# Designing a minibinder against a TetR/AcrR family regulator

The target is a TetR/AcrR family transcriptional regulator from Rhodobacterales.

Target sequence: MTRKRLTREDWIKAGLKALAKRGPSALAVEPLAREMETTKGSFYWHFKDLPDFQGEVAQEWKRQAAGALVETLEAEGGHSVKLREIARSGGSAKLEPAMRAWAKESGAAARAVSEIDGLRLDATYALLREMGISNRELSHALYAAAIGLEQISPNGKVDGNVMGELVDLVLALR

Starting minibinder: MRYTFEDLEAIEDDGFPDDDLASRLASARTLREAGGSERAVRRFADVAQPIFEDIVARYEAARARR

This is the structural model for those sequences.
């Protein structure tokens, strides 16, 4: 086997994995180069500096989250099923909480999270409204609960049964 | 009536100030920047039609007051 040449995408995917596993402090050149068994020189071949790399990591997460939302909205099934999956990220269950932690200290991460929150809130409200609920406060509360369940769930995994019960309760208010 | 993001862009170009309008156009920009296809953008607009309808209704009412 010839020596594997690392790509720009390899670095970005490693950044997302490290972020999910160790948090925002993992997004540094030397720790990542060591994990990838390569050099700082290899990093700077692909990225101008650390902020450039970190911006690309945030954009990749945003792409994955937006893609997951599109998949949820396009899937077969009723609106209540889609509401249970509204905050699905498409990646590691630990990634969403790590992104939100990172947003507290990074403008790029904060912008990415804010944009995804906006998309998901729009979709939540639209789904609820088509089911007969025209209440933006309930839409916000339901979405906030989906995000919050990740914070209090073991290993960061969202429990679909809890969201299902909450969706059923909201629908009972019609 | 099925409204598109292009319809909302036209309303914005006419100078109608509306927070929901701005938010929906930001959503379209986010989807495209994330690599979403135009098919994905149209599917998102389809789900968001109730919001689009409200925006258009407010715009038409504002125009009628002129």
């Amino acid at each position: 086997m010839t020596r594997k040449r690392l790509t720009r995408e390899d670095w970005i995917k490693a950044g997302l994995k490290a972020l999910a596993k160790r948090g925002p402090s993992a997004l540094a050149v030397e720790p990542l180069a060591r994990e990838m068994e390569t050099t700082k020189g290899s990093f700077y071949w692909h990225f101008k500096d650390l902020p450039d790399f970190q911006g690309e990591v945030a954009q990749e997460w945003k792409r994955q989250a937006a893609g997951a939302l599109v998949e949820t909205l396009e899937a077969e099934g009723g609106h209540s099923v889609k509401l249970r999956e509204i905050a699905r990220s498409g990646g590691s269950a630990k990634l969403e909480p790590a992104m939100r932690a990172w947003a507290k200290e990074s403008g790029a991460a904060a912008r990415a999270v804010s944009e995804i929150d906006g998309l998901r809130l729009d979709a939540t409200y639209a789904l609820l409204r088509e089911m007969g609920i025209s209440n933006r406060e309930l839409s916000h509360a339901l979405y906030a609960a989906a995000i919050g369940l990740e914070q209090i769930s073991p290993n960061g995994k969202v429990d679909g049964n809890v969201m299902g019960e909450l969706v059923d309760l909201v629908l009972a208010l019609r | 009536m099925r409204y598109t993001f292009e319809d909302l862009e036209a309303i914005e170009d006419d100078g109608f100030p509306d927070d929901d309008l701005a938010s929906r156009l930001a959503s379209a920009r986010t989807l495209r920047e994330a690599g979403g296809s135009e098919r994905a953008v149209r599917r998102f607009a389809d789900v968001a039609q109730p919001i689009f309808e409200d925006i258009v209704a407010r715009y038409e009412a504002a125009r009628a007051r002129r």

All the structures and outcomes described here are a model's predictions, and none comes from an experiment.

## 1. D19E and A61R

Q: Binder Asp19 sits in helix 2 and Ala61 in helix 3, and neither keeps a contact with the target. What follows from lengthening the acid and adding an arginine?

A: The modelled interface improves greatly, and this design becomes the running best. Neither new residue holds on to the target, so the contacts do not explain the gain, and neither mutation can claim it alone.

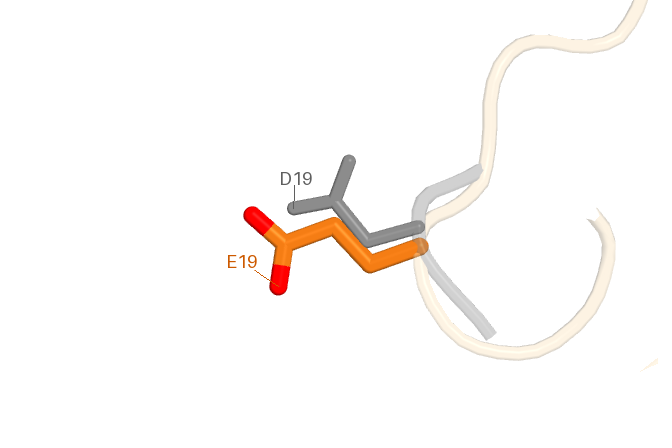
D19E, with the old side chain in gray overlaid on the new pose and the new one in orange; target residues, blue elsewhere, are too distant to draw. In every panel, a dashed line is a polar contact in that particular model; the text follows the consensus of the predictions, so the two can differ.

## 2. P50L

Q: In the running best, Pro50 of helix 3 has no lasting target contact. How does leucine fare there?

A: It is predicted to be very damaging and is dropped. Leu50 rests against target Arg129, while binder Thr30 loses its packing with target Glu115. Leucine usually suits a helix better than proline, and these contacts offer no clear reason for so large a loss.

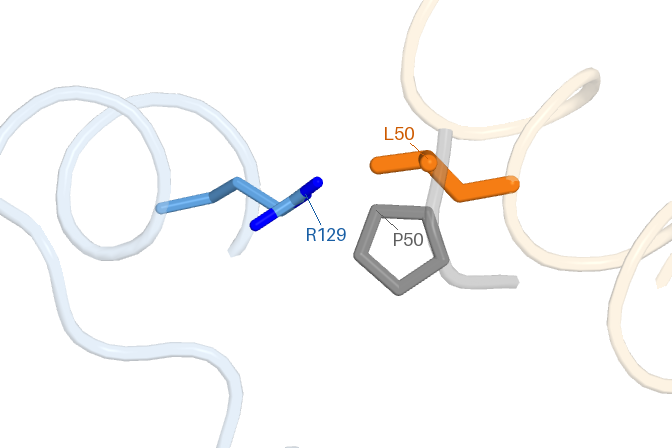
P50L beside target Arg129, with the old binder overlaid on the new pose.

## 3. A40S and P50L

Q: Binder Ala40 in helix 3 lies against target Glu74. What if it gains a hydroxyl while the unengaged Pro50 again becomes leucine?

A: The design is predicted to bind much more weakly, and the running best stands. Ser40 hydrogen-bonds to Glu74 and Leu50 meets target Arg129, but binder Thr30 again loses its packing with target Glu115. The added hydrogen bond does not rescue P50L.

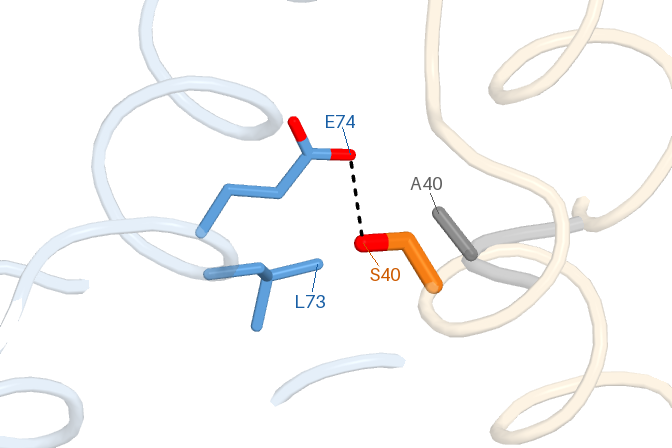
A40S with target Leu73 and Glu74.

## 4. G36I and P50L

Q: Gly36, in the binder's loop between helices 2 and 3, only grazes target Val70 and Glu74. What does isoleucine do here, paired with leucine in place of the unengaged Pro50?

A: The modelled interface improves, and both mutations join the running best. Ile36 packs against target Ala66 and Val70, Leu50 lies along target Arg129 and Glu130, and binder Arg43 gains a salt bridge to Glu74. Only G36I separates this from design 2, so it accounts for the turnaround, probably by covering a nonpolar patch that glycine leaves open.

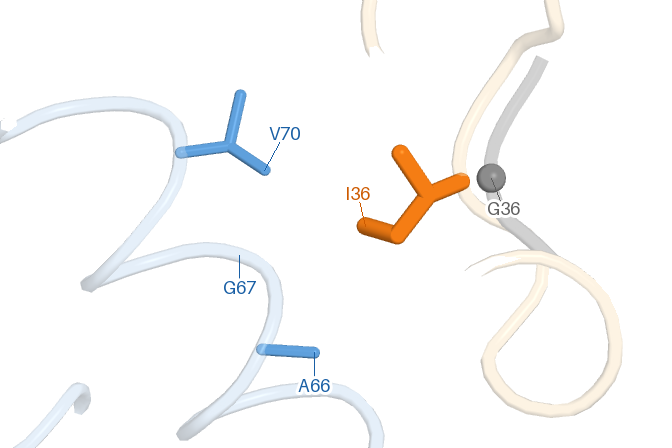
G36I with target Ala66, Gly67 and Val70, the old binder overlaid on the new pose.

## 5. L31F and A40L

Q: Binder Leu31 in helix 2 touches target Leu119, and Ala40 now just brushes target Val70 and Glu74. What happens when both grow?

A: By the model, this design is far less likely to bind, and it is discarded. No reliable placement on the target emerges, so there are no new contacts to read. Crowding is a possible cause, from either mutation or both.

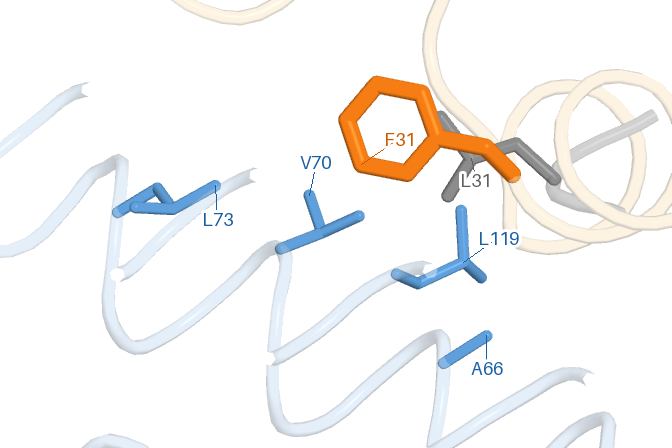
L31F with target Ala66, Val70, Leu73 and Leu119.

## 6. R24V and L50P

Q: Binder Arg24 in helix 2 meets target Asp122 through packing, a salt bridge and a hydrogen bond to its backbone. Leu50 touches target Arg129 and Glu130. How do valine and proline compare?

A: The pair is predicted to be tolerated, leaving the running best unchanged. Val24 hardly reaches Asp122, while Pro50 keeps both of leucine's partners. This suggests that the salt bridge is dispensable, and that leucine at 50 matters little once Ile36 is present.

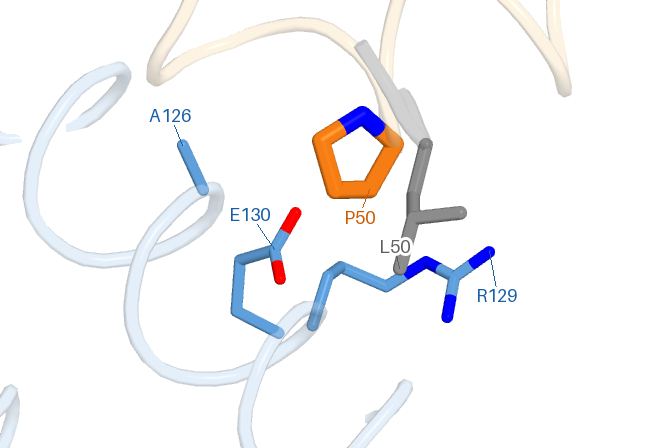
L50P with target Ala126, Arg129 and Glu130.

## 7. E33L and I36L

Q: Binder Glu33 in helix 2 forms a salt bridge with target Lys62, bonds through its backbone to target Gln59, and sits near the like charge of target Glu115. Ile36 covers target Ala66 and Val70. What if both become leucine?

A: The modelled interface deteriorates sharply, and neither mutation is kept. Neither leucine finds a steady partner, and binder Arg43 loses its salt bridge to target Glu74. Releasing two neighbouring attachment points probably explains the loss, though their shares cannot be separated.

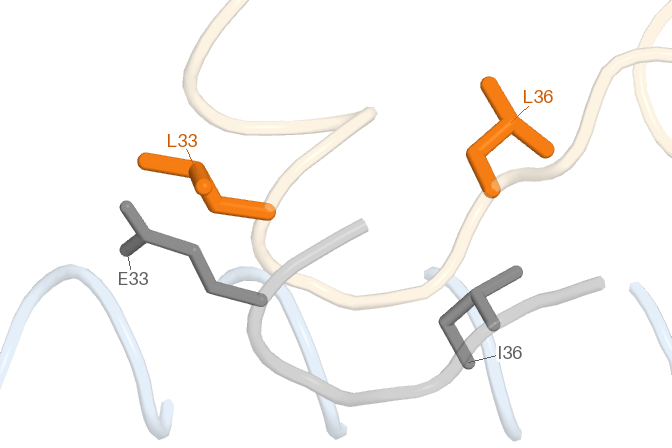
I36L and E33L, with the old binder overlaid on the new pose and no target residue near enough to draw.

## 8. D20R and T30S

Q: Along helix 2, binder Asp20 forms a salt bridge with target Arg136, and Thr30 leans on target Glu115. What comes of reversing the first one's charge and trimming the second?

A: Predicted binding is much weaker, so the running best stays. Arg20 has no stable contact, Ser30 hydrogen-bonds to target Lys62 and Glu115, and the binder shifts, losing hydrogen bonds from its Ser23 and Arg24 to target Asp122. Repulsion between Arg20 and Arg136 is plausible, but T30S may contribute.

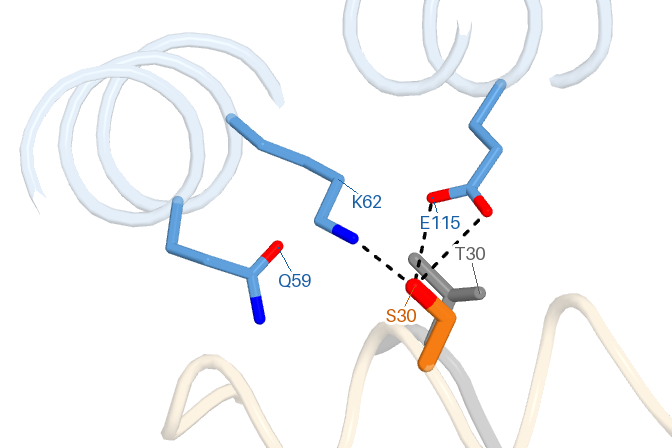
T30S with target Gln59, Lys62 and Glu115, the old binder overlaid on the new pose.

## 9. T30H

Q: Suppose only binder Thr30 changes. How does a histidine ring fare in its place against target Glu115?

A: The model finds binding about equally likely, and threonine stays. His30 touches target Glu115 and Leu119, but binder Glu33 loses its salt bridge to target Lys62, and binder Ile36 slips off target Val70. The gains and losses may cancel.

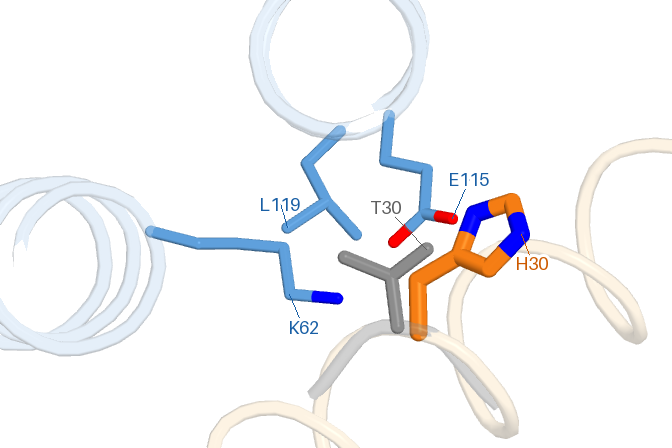
T30H with target Lys62, Glu115 and Leu119.

## 10. R24F

Q: Binder Arg24 still has its salt bridge, hydrogen bond and packing with target Asp122. What does an uncharged aromatic ring do instead?

A: R24F is predicted to be advantageous and enters the running best. Phe24 packs against target Asp122 and Tyr125, and its backbone hydrogen-bonds to Asp122. Binder Asp20 also gains packing and a hydrogen bond with Tyr125. The broad ring probably more than repays the lost salt bridge by covering surface that the small valine of design 6 cannot reach.

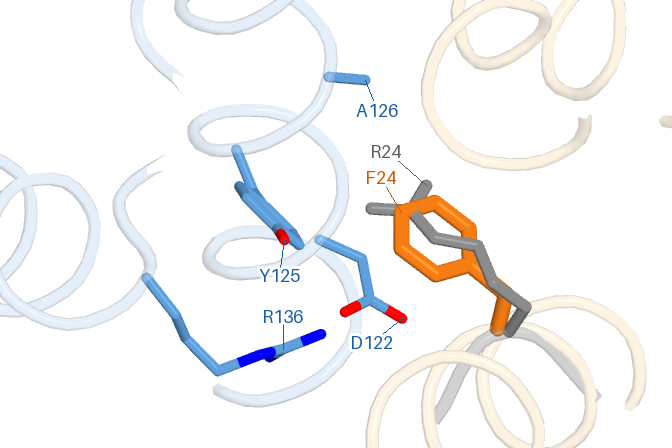
R24F with target Asp122, Tyr125, Ala126 and Arg136.

## 11. E19D and L50M

Q: Binder Glu19 skims target Arg136, and Leu50 rests on target Arg129 and Glu130. Do a shorter acid and a methionine make a difference?

A: The modelled interface holds about level, and neither is adopted. Asp19 has no regular partner, while Met50 keeps leucine's contacts and adds a hydrogen bond from its backbone to Glu130. Methionine seems to do much the same job as leucine.

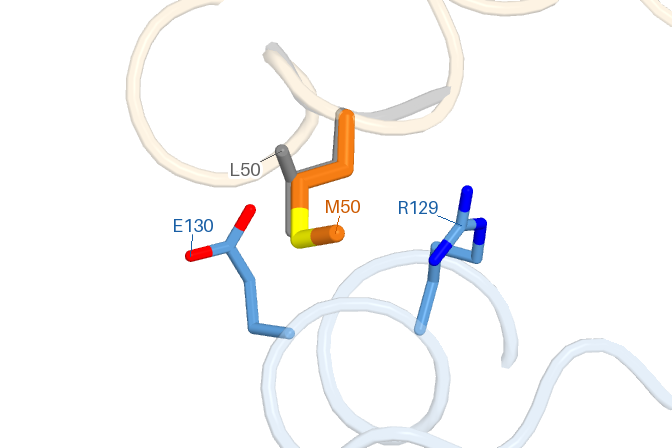
L50M with target Arg129 and Glu130.

## 12. E19W and R43K

Q: Binder Glu19 is at the fringe of target Arg136, and Arg43 in helix 3 now scarcely meets target Glu74. What about tryptophan and lysine?

A: Together they are predicted to be tolerated, without displacing the running best. Trp19 lies against Arg136 and Lys43 against Glu74, which also gains a salt bridge from binder Arg39. These contacts may be too exposed to water to add much.

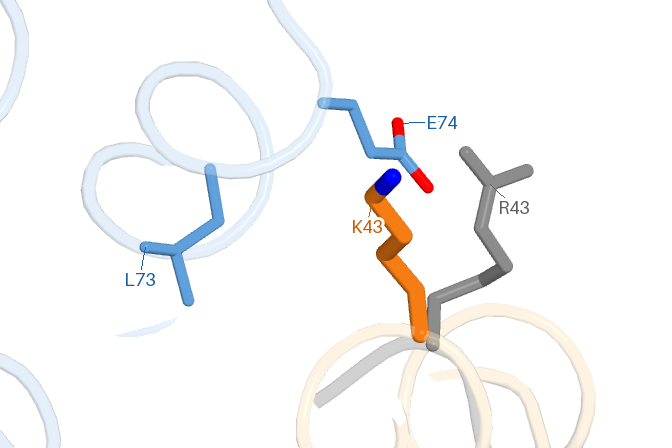
R43K with target Leu73 and Glu74.

## 13. S27F and F44K

Q: Binder Ser27 in helix 2 fits against target Leu119 and Asp122, hydrogen-bonding to the latter. Phe44 in helix 3 contacts target Leu73, Leu119 and Ala123. What happens with a ring at 27 and a charge at 44?

A: The pair is predicted to be severely damaging and is set aside. Phe27 keeps serine's neighbours but lacks its hydrogen bond, and Lys44 retains only Leu73. Losing the hydroxyl and bringing a charge to a hydrophobic patch could each be costly, and this design cannot distinguish them.

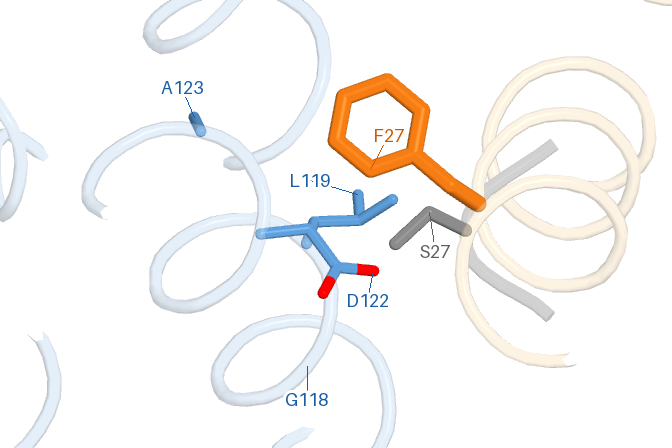
S27F with target Gly118, Leu119, Asp122 and Ala123.

## 14. I36L and L50K

Q: Binder Ile36 sits on target Ala66 and Val70, and Leu50 on target Arg129 and Glu130. How does the design respond to leucine at 36 and lysine at 50?

A: Predicted binding hardly changes, and the running best remains. Leu36 settles on target Ala66 and Gly67. Lys50 keeps both packing partners despite the like charge of Arg129, perhaps because its long hydrocarbon stem substitutes for leucine. Since leucine can serve at 36 here, suspicion in design 7 shifts toward E33L, without proof.

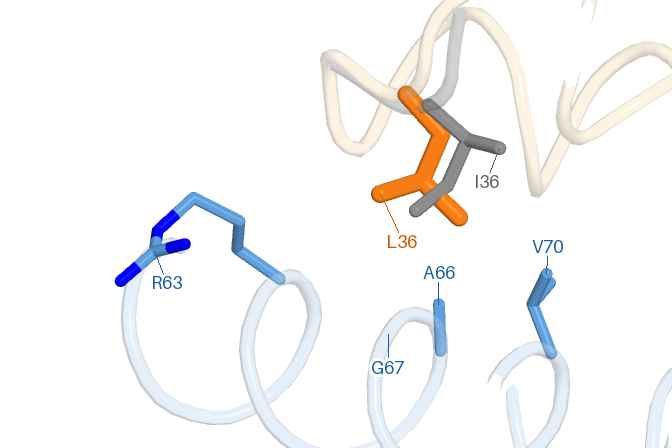
I36L with target Arg63, Ala66, Gly67 and Val70.

## 15. L31R and A40I

Q: Binder Leu31 contacts target Leu119, while Ala40 lightly touches target Val70 and Glu74. What do arginine and isoleucine bring?

A: The modelled interface deteriorates greatly, and both are rejected. Arg31 still reaches Leu119 and Ile40 meets Val70, but binder Ser27 and Thr30 lose their packing with Leu119. As in design 5, extra bulk at these two positions may keep the helices from seating closely.

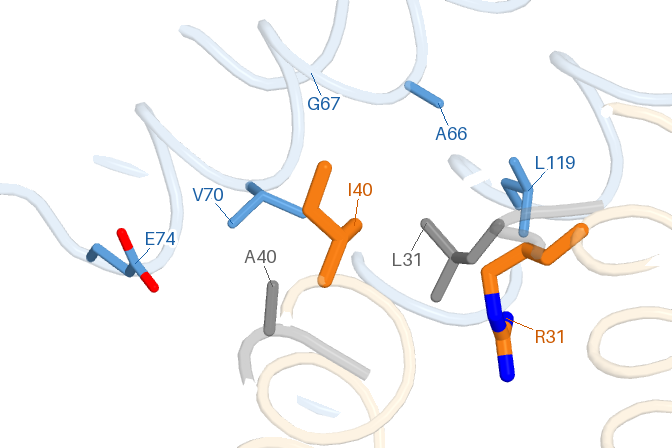
L31R and A40I with target Ala66, Gly67, Val70, Glu74 and Leu119.

## 16. E19Y

Q: Binder Glu19 makes only glancing contact with target Arg136. What does tyrosine do there on its own?

A: It is predicted to be tolerated and is not carried forward. Tyr19 packs against Arg136, as tryptophan does in design 12. An aromatic ring can pair well with arginine, but this apparently peripheral contact adds little.

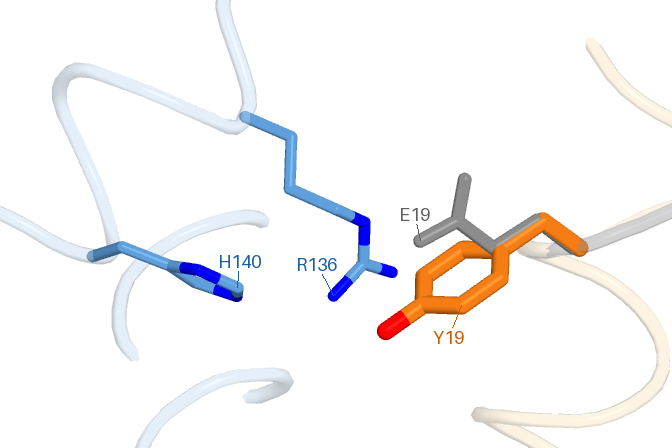
E19Y with target Arg136 and His140.

## 17. E19D and T30N

Q: Binder Glu19 brushes target Arg136, and Thr30 now spans target Glu115 and Leu119. Where do aspartate and asparagine leave the design?

A: It is about as likely to bind as before, by the model, so the running best holds. Asp19 makes no persistent contact, and Asn30 keeps both of threonine's partners, which probably explains the even result. As in design 9, binder Glu33 loses its salt bridge to target Lys62 at no evident net cost.

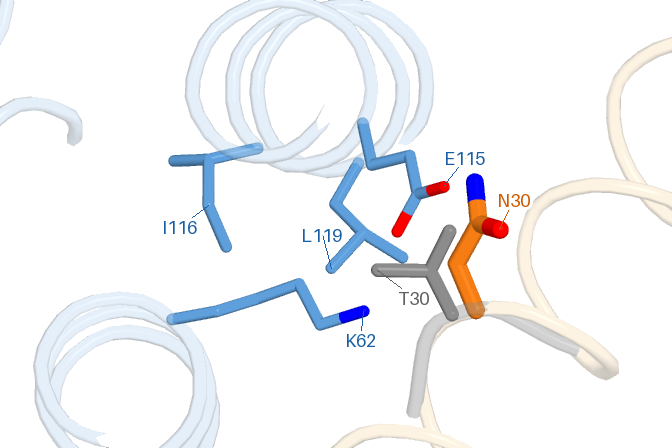
T30N with target Lys62, Glu115, Ile116 and Leu119.

## 18. E19K

Q: What if binder Glu19, just within reach of target Arg136, takes on a positive charge?

A: The modelled interface is essentially unchanged, and glutamate stays. Lys19 forms no lasting target contact. Presumably it can turn toward water and avoid the arginine's charge.

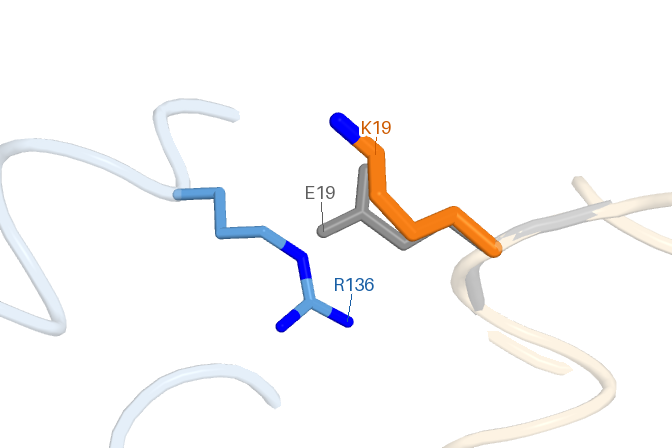
E19K with target Arg136.

## 19. F24R and I51W

Q: Binder Phe24 lies on target Asp122 and Tyr125, and Ile51 in helix 3 on target Tyr125, Ala126 and Arg129. What results from restoring arginine at 24 and placing tryptophan at 51?

A: This design is predicted to bind far more weakly and is not kept. Arg24 regains its salt bridge to Asp122, and Trp51 spreads over target Asp122, Tyr125, Ala126 and Arg136, while binder Asp20 loses its hold on Tyr125. Undoing R24F probably costs something, and the bulky tryptophan may also intrude on space used by helix 2.

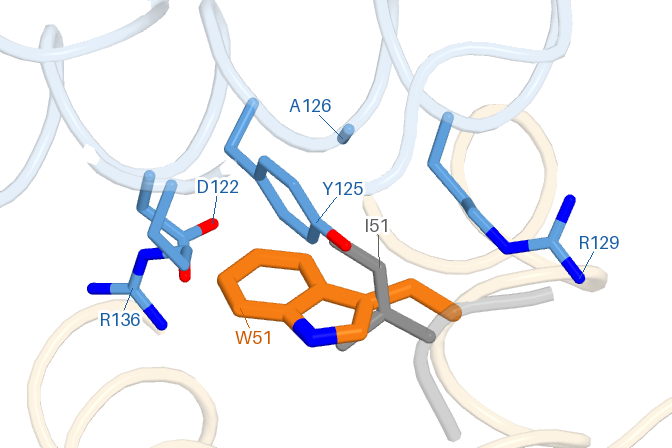
I51W with target Asp122, Tyr125, Ala126, Arg129 and Arg136.

## What this target wants from a binder

The best overall is design 10, which carries D19E, R24F, G36I, P50L and A61R. It is predicted to bind far more tightly than the starting minibinder, with a confidently modelled interface.

Final sequence: MRYTFEDLEAIEDDGFPDEDLASFLASARTLREAGISERAVRRFADVAQLIFEDIVARYERARARR

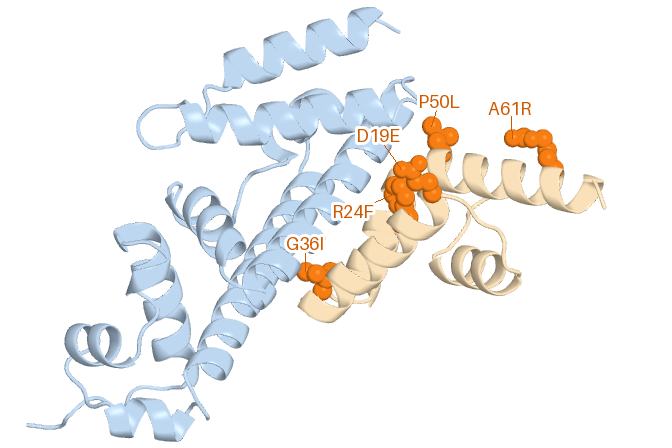
The whole final complex, with the target pale blue, the binder pale orange and the side chains that differ from the start as orange spheres.

The predictions most clearly favor two nonpolar side chains on the binder: an aliphatic one at loop position 36, over target Ala66 and Val70, and phenylalanine at 24, against target Asp122 and Tyr125. The favored designs also keep Leu31 on target Leu119, Phe44 on target Leu73, Leu119 and Ala123, and Ile51 on target Tyr125, Ala126 and Arg129, although these three are only ever changed in paired mutations.

Polar contacts surround this packing. Binder Asp20 pairs with target Arg136, Ser23 and Ser27 with target Asp122, Glu33 with target Lys62, and Asp54 with target Arg129, though none is individually shown to be essential. Binder position 19 accepts acidic, basic and aromatic residues, 30 accepts histidine or asparagine, and 50 is permissive once 36 is filled. The large gain from D19E with A61R remains unexplained by contacts.

The predictions disfavor enlarging binder positions 31 and 40 together, and leucine at 50 while 36 is still glycine. With the caution due to paired mutations, they also argue against a positive charge at 20 or 44, a large ring at 27 or 51, and leucine at 33.